User: The target is the heat-shock protein Hsp20 from Acidobacteriota, possibly a single domain of it: MSRKRVLIRRYAGEVKYRRPSGPLWEPAADIYKTSEGWVIKLDLAGVRPDDLEVLIVGDELIVRGVRRDSFINEGWSYYQLEITYSRFERAISIPCDWTQACIRSESREGWLIVHITCDK

The starting design is an 89-residue minibinder: HIDVDKLEIEEVLILFVEEHEDEDGITYTHHYNIAVRDADGKILLFEVIVETDDINGLTPKKLLNAIKKFLSAGYGEGEEAEIEVDDDQ

In silico complex, binder last:
Amino acid sequence: MSRKRVLIRRYAGEVKYRRPSGPLWEPAADIYKTSEGWVIKLDLAGVRPDDLEVLIVGDELIVRGVRRDSFINEGWSYYQLEITYSRFERAISIPCDWTQACIRSESREGWLIVHITCDK
Amino acid sequence: HIDVDKLEIEEVLILFVEEHEDEDGITYTHHYNIAVRDADGKILLFEVIVETDDINGLTPKKLLNAIKKFLSAGYGEGEEAEIEVDDDQ
């Protein structure tokens, strides 16, 4: 048996879950099949880890959050703006039993990389 | 009263993983927030922290089984406990 410590805490009360609404952009994503399962790479340049969520809901992996524009300085004038700064969401469905998949994520150079080990 | 046999995962939020290296190797601490729906449609919320040498953590099925053990042991709102998890659950 591997060494595992599992601590569980139950939050108090009943919380109603609500999805935020508003304009969304959809990050580009590459999906790779690997020998152990799947790798998903999302282009989330400029997204802070605190502004990002990775979720399993039903049979989908959902990546959502907000990309904030903190680059603009006072005194600057806009000449051309093409980068989208708003809420984002990407829902991904792959042939994998999510209830038995191990999922972890890491951020690297503006990419979010989600590792999925299926059937184990 | 909660019927643990009828609990279903509503949502698994994968928060983050901490890595710790020592002379014996690498240990990982996985942080999850899990929403579980009971037979009446009520949403129960849990924080689950898994310390392990496995970079992949626990599957949602194993996370749900651990929550079932927690509730079956009689722990309620605002309480926390260490739960033993079998590899074959």
């Amino acid at each position: 048996m591997s060494r595992k410590r599992v601590l569980i805490r139950r939050y108090a009360g009943e919380v109603k879950y609500r999805r935020p609404s508003g304009p969304l952009w959809e990050p580009a994503a590459d999906i790779y099949k690997t020998s152990e399962g799947w790798v998903i790479k999302l282009d989330l340049a400029g997204v802070r880890p605190d502004d990002l969520e990775v979720l399993i809901v039903g049979d989908e992996l959902i990546v959502r959050g907000v990309r904030r524009d903190s680059f603009i300085n006072e005194g600057w004038s806009y000449y051309q703006l093409e980068i989208t700064y708003s809420r984002f969401e990407r829902a991904i469905s792959i042939p994998c039993d999510w209830t038995q998949a191990c999922i972890r994520s890491e951020s690297r150079e503006g990419w979010l990389i989600v590792h999925i080990t299926c059937d184990k | 009263h909660i019927d643990v046999d009828k609990l279903e995962i509503e949502e698994v939020l994968i928060l983050f993983v901490e890595e710790h290296e020592d002379e014996d190797g690498i240990t990982y601490t996985h942080h999850y927030n899990i929403a579980v729906r009971d037979a009446d449609g009520k949403i129960l919320l849990f924080e689950v922290i898994v310390e392990t040498d496995d970079i992949n953590g626990l599957t949602p099925k194993k996370l749900l089984n651990a929550i079932k053990k927690f509730l079956s042991a009689g722990y309620g709102e605002g309480e926390e406990a260490e739960i033993e998890v079998d590899d074959d659950q």

What is the site like?

Expert: It includes the target's strands Arg5 to Arg10, Glu53 to Val57 and Cys102 to Ser105, a helical turn from Trp98 to Gln100, and nearby loops. All structures and binding effects here are computed predictions, not experimental measurements.

User: What does N56Q/L58E do to the binder?

Expert: It is predicted to leave binding about the same. Both substitutions lie in a loop, and neither this variant nor the starting design has a reliable placement on the target, so there are no contacts to compare.

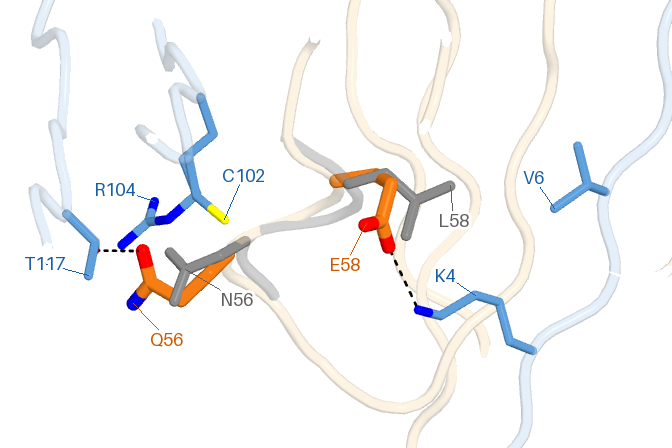
N56Q/L58E with target Lys4, Cys102 and Thr117, showing old side chains in gray, new ones in orange and target residues in blue. Each close-up shows one of several predicted models, with close polar atoms joined by dashes; the text counts only contacts that most of the models share.

User: And T59Y?

Expert: No real change in binding is predicted. With an aromatic ring in that loop, the binder's position remains uncertain, and the starting design stays the incumbent, the best so far.

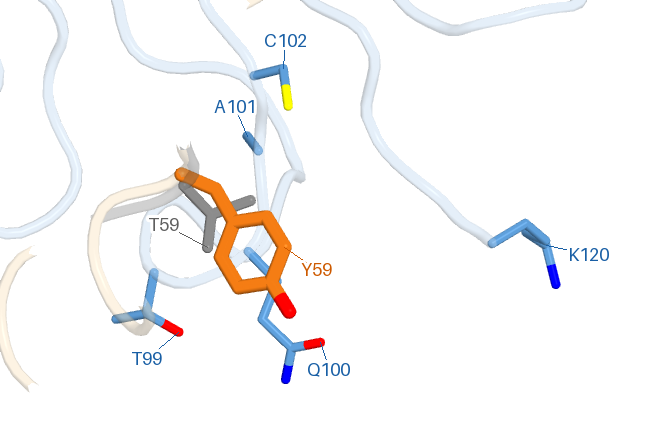
T59Y with target Gln100, Ala101 and Cys102.

User: What about E77I?

Expert: This substitution is predicted to boost binding, and the variant becomes the incumbent. Where loop residue Glu77 has no dependable placement, Ile77 rests against target Arg10 and Tyr11. A nonpolar side chain plausibly suits the tyrosine ring and the arginine's hydrocarbon stem.

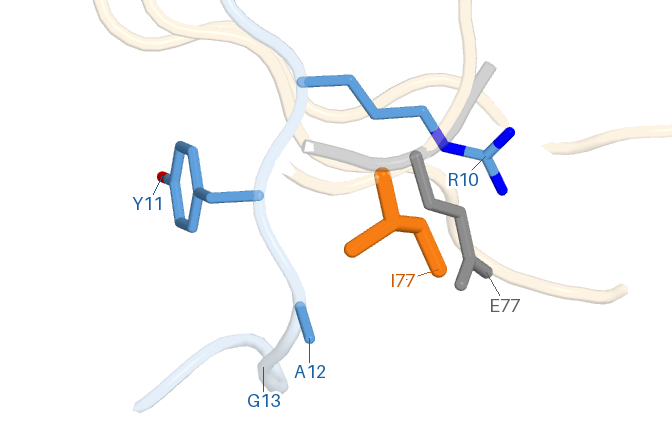
E77I with target Arg10 and Tyr11.

User: How does P60L/K61R fare?

Expert: The pair is predicted to boost binding greatly, and both are carried forward. In the binder's helix, Pro60 touches target Trp98 and Thr99. Leu60 keeps these, reaches Ile103 and forms a backbone hydrogen bond with Ala101. Arg61 retains the lysine's backbone bond to target Thr99 and also leans against it. Elsewhere, binder Ile14 and Ile55 engage target Arg104.

Leucine offers a longer hydrophobic side chain and the backbone NH that proline lacks. That could explain the gain, but the substitutions are not separated.

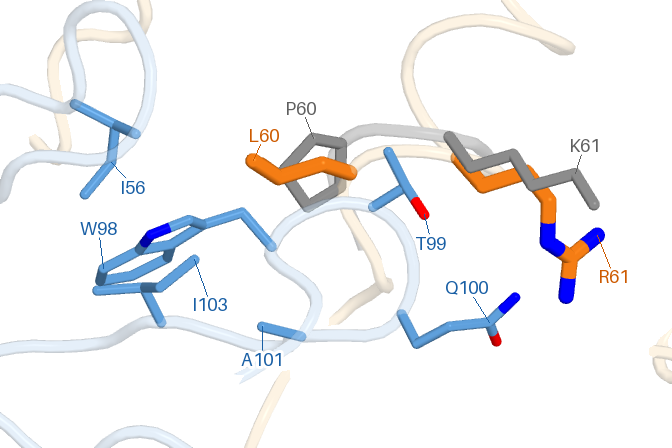
P60L/K61R with target Trp98, Thr99, Ala101 and Ile103.

User: What happens with L13V/I49T?

Expert: Predicted binding holds steady, so the incumbent stays. On the binder's first strand, the shorter Val13 keeps target Leu55 but loses Lys16. On the third, Thr49 preserves the backbone bond to target Leu7.

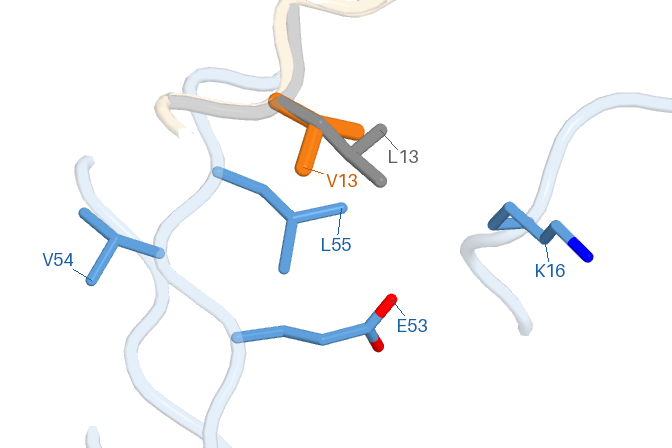
L13V with target Lys16 and Leu55.

User: And L45N/E79D?

Expert: These are predicted to be neutral for binding. On the third strand, Asn45 keeps leucine's contacts with target Tyr11 and Gly13, trading the one with Glu14 for a hydrogen bond to the Gly13 backbone. On the fourth, Asp79 pairs with target Arg10 through the backbone as Glu79 does, which may make side-chain length unimportant.

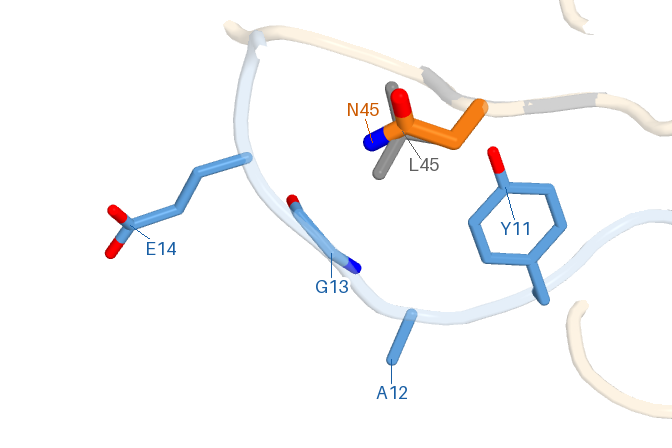
L45N with target Tyr11, Gly13 and Glu14.

User: What of I49T/S72R?

Expert: Binding is predicted to stay level. Thr49 maintains the backbone bond to target Leu7, and helix position 72 makes no lasting target contact as serine or arginine. Binder Ile55 loses its hydrogen bond to target Arg104 at no evident cost.

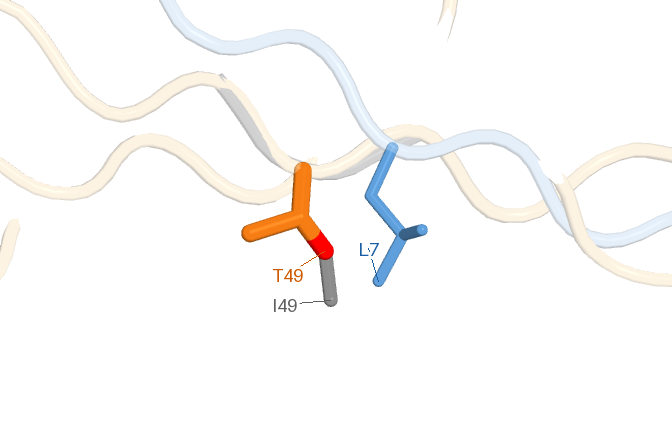
I49T with target Leu7.

User: How about I14L/E47P?

Expert: This variant is predicted to diminish binding sharply. Leu14, on the first strand, keeps isoleucine's contacts with target Val54, Ile103 and Arg104. Pro47, on the third, retains a backbone bond to target Arg9 and touches Tyr11, but gives up glutamate's salt bridge to Arg9. Binder Glu11 also loses target Val15 and Lys16.

The missing charge or proline's distortion of the strand may be responsible, though a poorer fit of Leu14 cannot be excluded.

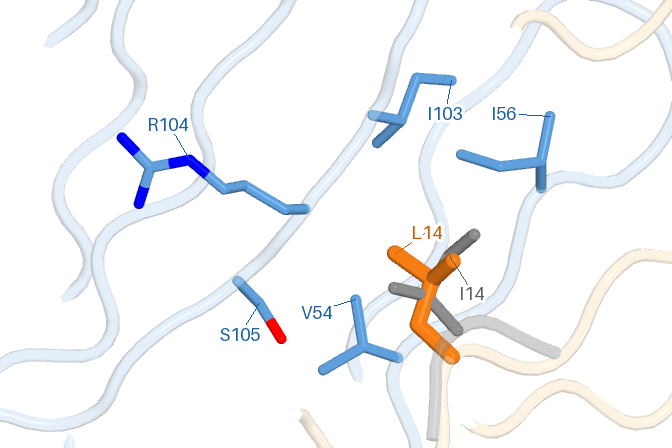
I14L with target Val54, Ile103 and Arg104.

User: What does E47D/I49T do?

Expert: It is predicted to have little effect on binding. Asp47 keeps both the salt bridge and the backbone bond to target Arg9, and adds contact with Tyr11, while Thr49 still pairs with target Leu7. Either acid appears to serve at position 47.

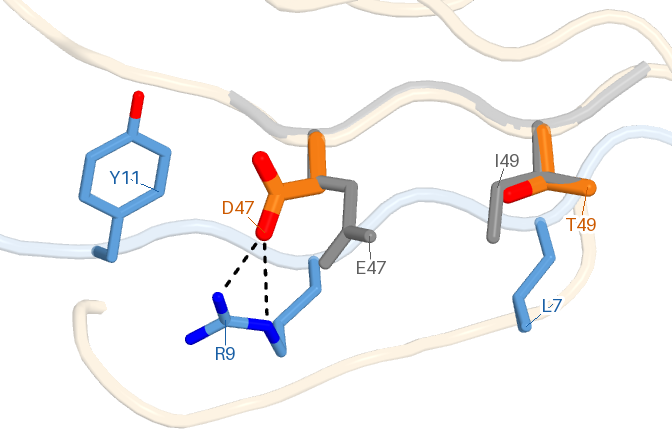
E47D/I49T with target Leu7, Arg9 and Tyr11.

User: And I49T alone?

Expert: Predicted binding is essentially unchanged. Isoleucine and threonine make the same backbone bond to target Leu7. Both are beta-branched and favor strands, which may matter more here than hydrophobicity.

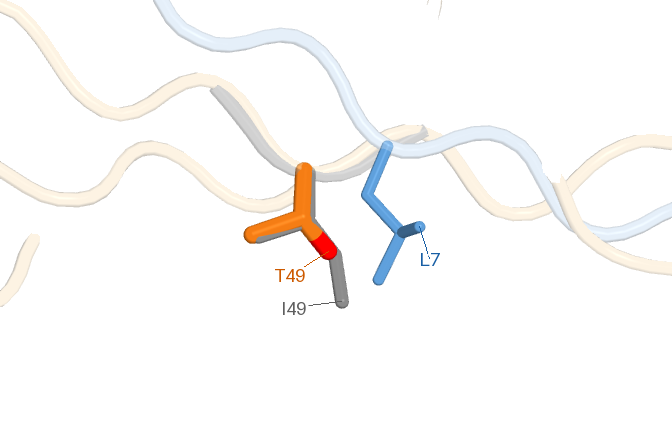
I49T with target Leu7.

User: What about I55V/R61Q?

Expert: The prediction is for comparable binding. Loop residue Val55 holds target Arg104 as isoleucine does, and Gln61 reproduces arginine's contacts with target Thr99. Position 61 seems not to need a positive charge, which hints that Leu60 matters more in the earlier gain.

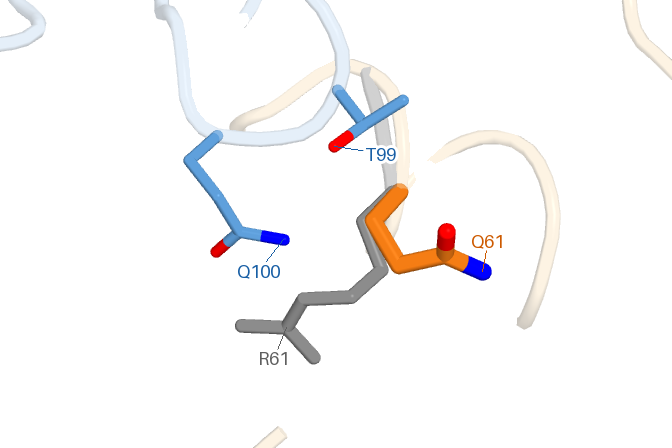
R61Q with target Thr99 and Gln100.

User: How does V50K do?

Expert: It is predicted to diminish binding severely. Val50, on the third strand, lies against target Val6. Lys50 still touches it, but brings a charge to a hydrophobic contact on an already basic stretch of the target, a likely mismatch. Farther away, binder Glu11 loses target Val15 and Lys16, suggesting a wider disturbance.

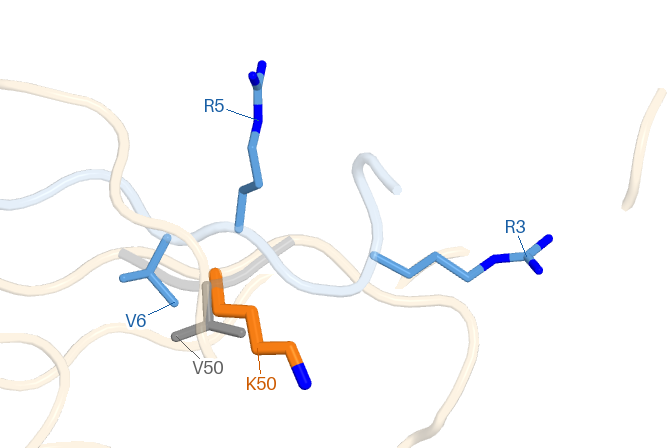
V50K with target Arg3, Arg5 and Val6.

User: And I83E?

Expert: No appreciable shift in binding is predicted. Glu83, in a loop, loses isoleucine's contact with target Ile8 but keeps the backbone bond to Val6, which appears to be enough.

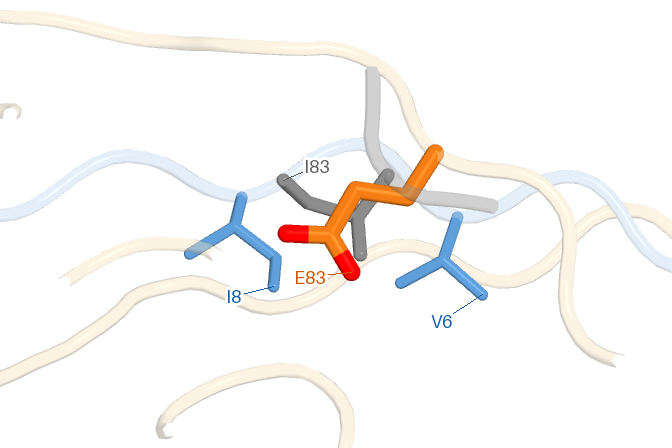
I83E with target Val6 and Ile8.

User: What does L45N do by itself?

Expert: It is predicted to leave binding much as it is. Asn45 again keeps the backbone bond to target Tyr11 and swaps contact with Glu14 for a hydrogen bond to Gly13, apparently an even exchange.

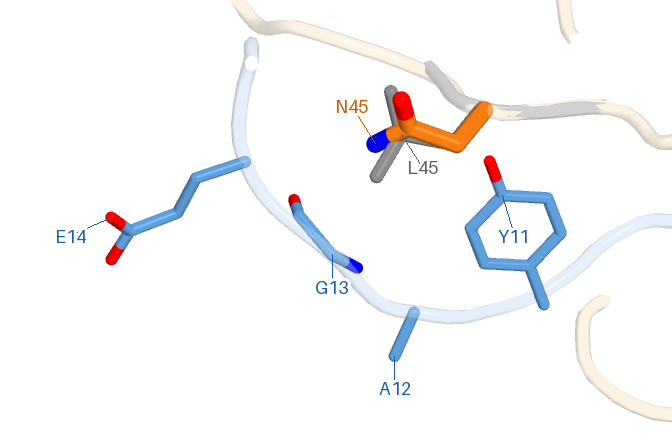
L45N with target Tyr11, Gly13 and Glu14.

User: What about L60K/I83V?

Expert: Together they are predicted to diminish binding drastically, and the binder no longer has a reliable placement. In the incumbent, Leu60 nestles against target Trp98, Thr99 and Ile103, while Ile83 touches target Ile8. Since position 83 tolerates glutamate, a charged lysine in the hydrophobic patch is the likelier cause, although it is not isolated.

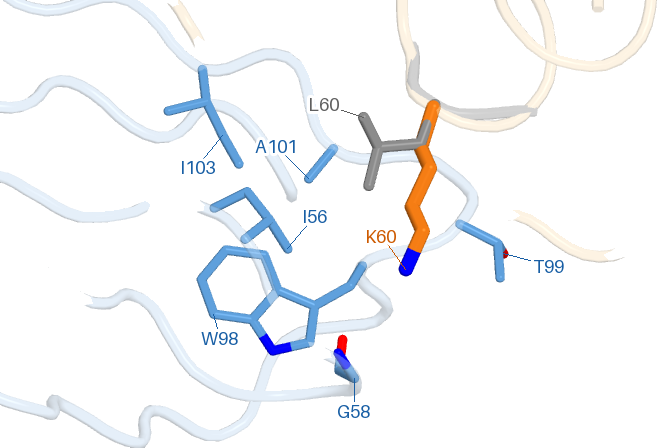
L60K with target Trp98, Thr99 and Ile103.

User: And L45V/T59W?

Expert: This pair is predicted to diminish binding. Val45 keeps leucine's contacts with target Tyr11, Gly13 and Glu14, and Trp59 keeps threonine's with target Gln100, Ala101 and Cys102. The contacts do not explain the decline, and neither substitution can be singled out.

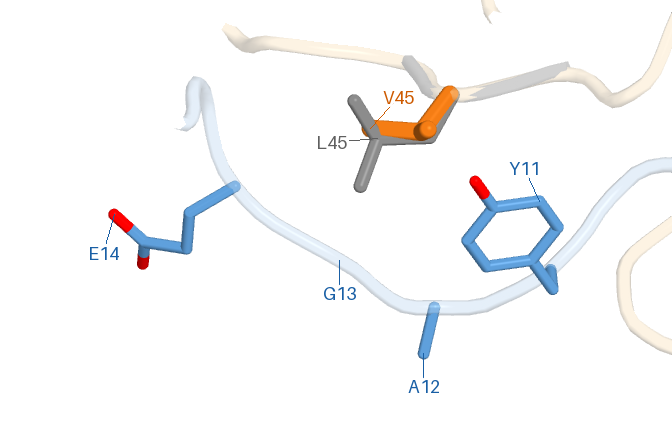
L45V with target Tyr11, Gly13 and Glu14.

User: What happens with I55E?

Expert: Binding is predicted to remain similar. Glu55 preserves isoleucine's contacts with target Arg104 and adds a salt bridge to it. The cost of stripping water from the charges may cancel their attraction.

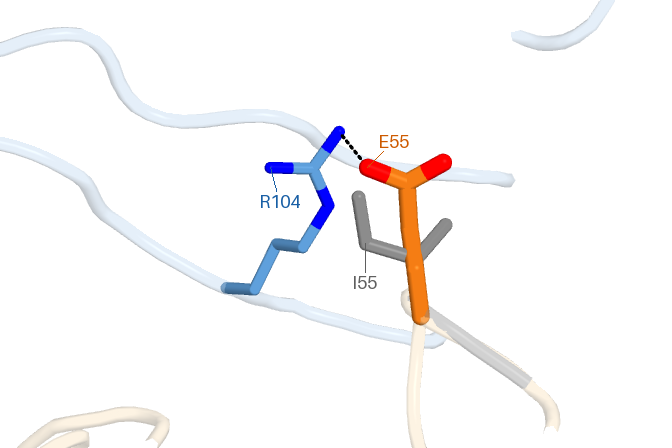
I55E with target Arg104.

User: How about V17P?

Expert: It makes little difference to predicted binding. On the first strand, Val17 only grazes target Arg104, and Pro17 merely brushes Ser105. Binder Ile14 and Ile55 lose interactions with Arg104 while Phe16 gains target Pro49 and Ser105, perhaps in compensation.

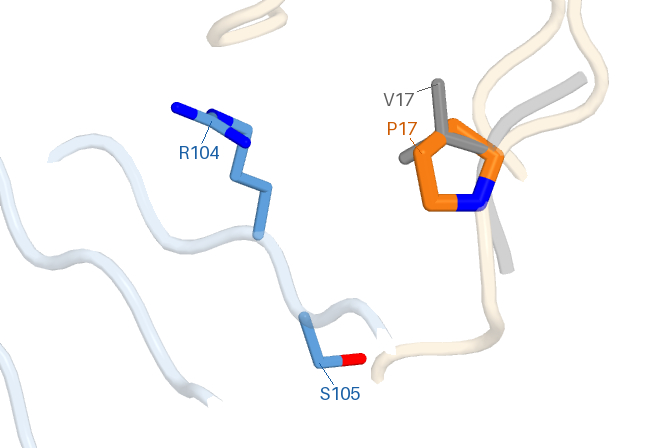
V17P with target Arg104 and Ser105.

User: And H30F?

Expert: The substitution is predicted to diminish binding. His30, on the second strand, has no persistent target contact, and Phe30 just skims target Arg104, which binder Ile14 no longer touches. That contact also disappears in the neutral V17P, so the cause is unclear.

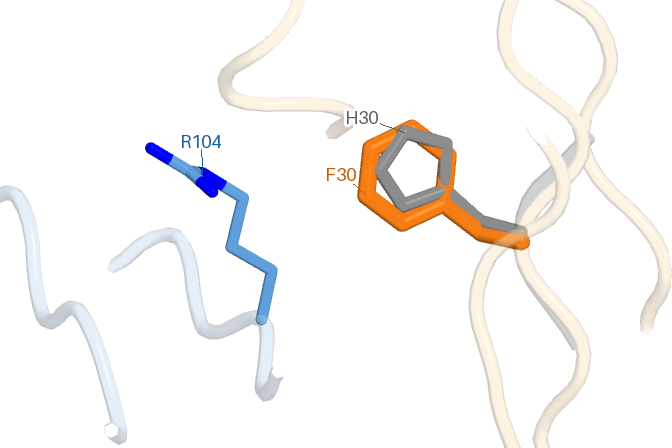
H30F with target Arg104.

User: Which design comes out best overall?

Expert: The variant carrying E77I/P60L/K61R, which is predicted to boost binding greatly over the start and has a confidently modelled interface: HIDVDKLEIEEVLILFVEEHEDEDGITYTHHYNIAVRDADGKILLFEVIVETDDINGLTLRKLLNAIKKFLSAGYGIGEEAEIEVDDDQ

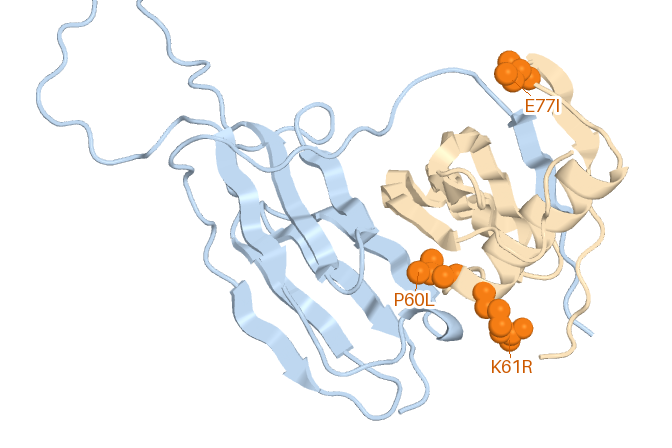
The whole final complex, with the target in pale blue, the binder in pale orange and side chains that differ from the start as orange spheres.

User: So what does this target want from a binder?

Expert: The predictions favor backbone pairing supported by well-placed hydrophobic side chains. Binder positions 45 to 51 and 78 to 83 pair with the target's Arg5 to Tyr11 stretch, while Val12 and Ile14 pair with target Ile56 and Val54.

The favored side chains are leucine at 60 against target Trp98 and Ile103, isoleucine at 77 against Arg10 and Tyr11, valine at 50 against Val6, and probably an acid at 47 for Arg9. Binder positions 13, 17, 49, 55, 61, 72, 79 and 83 accept the alternatives tried in the modelled complex, as 45 accepts asparagine.

The predictions argue against lysine at 50, phenylalanine at 30 and probably lysine at 60. They also disfavor I14L/E47P and L45V/T59W, without settling which substitution in each pair is responsible.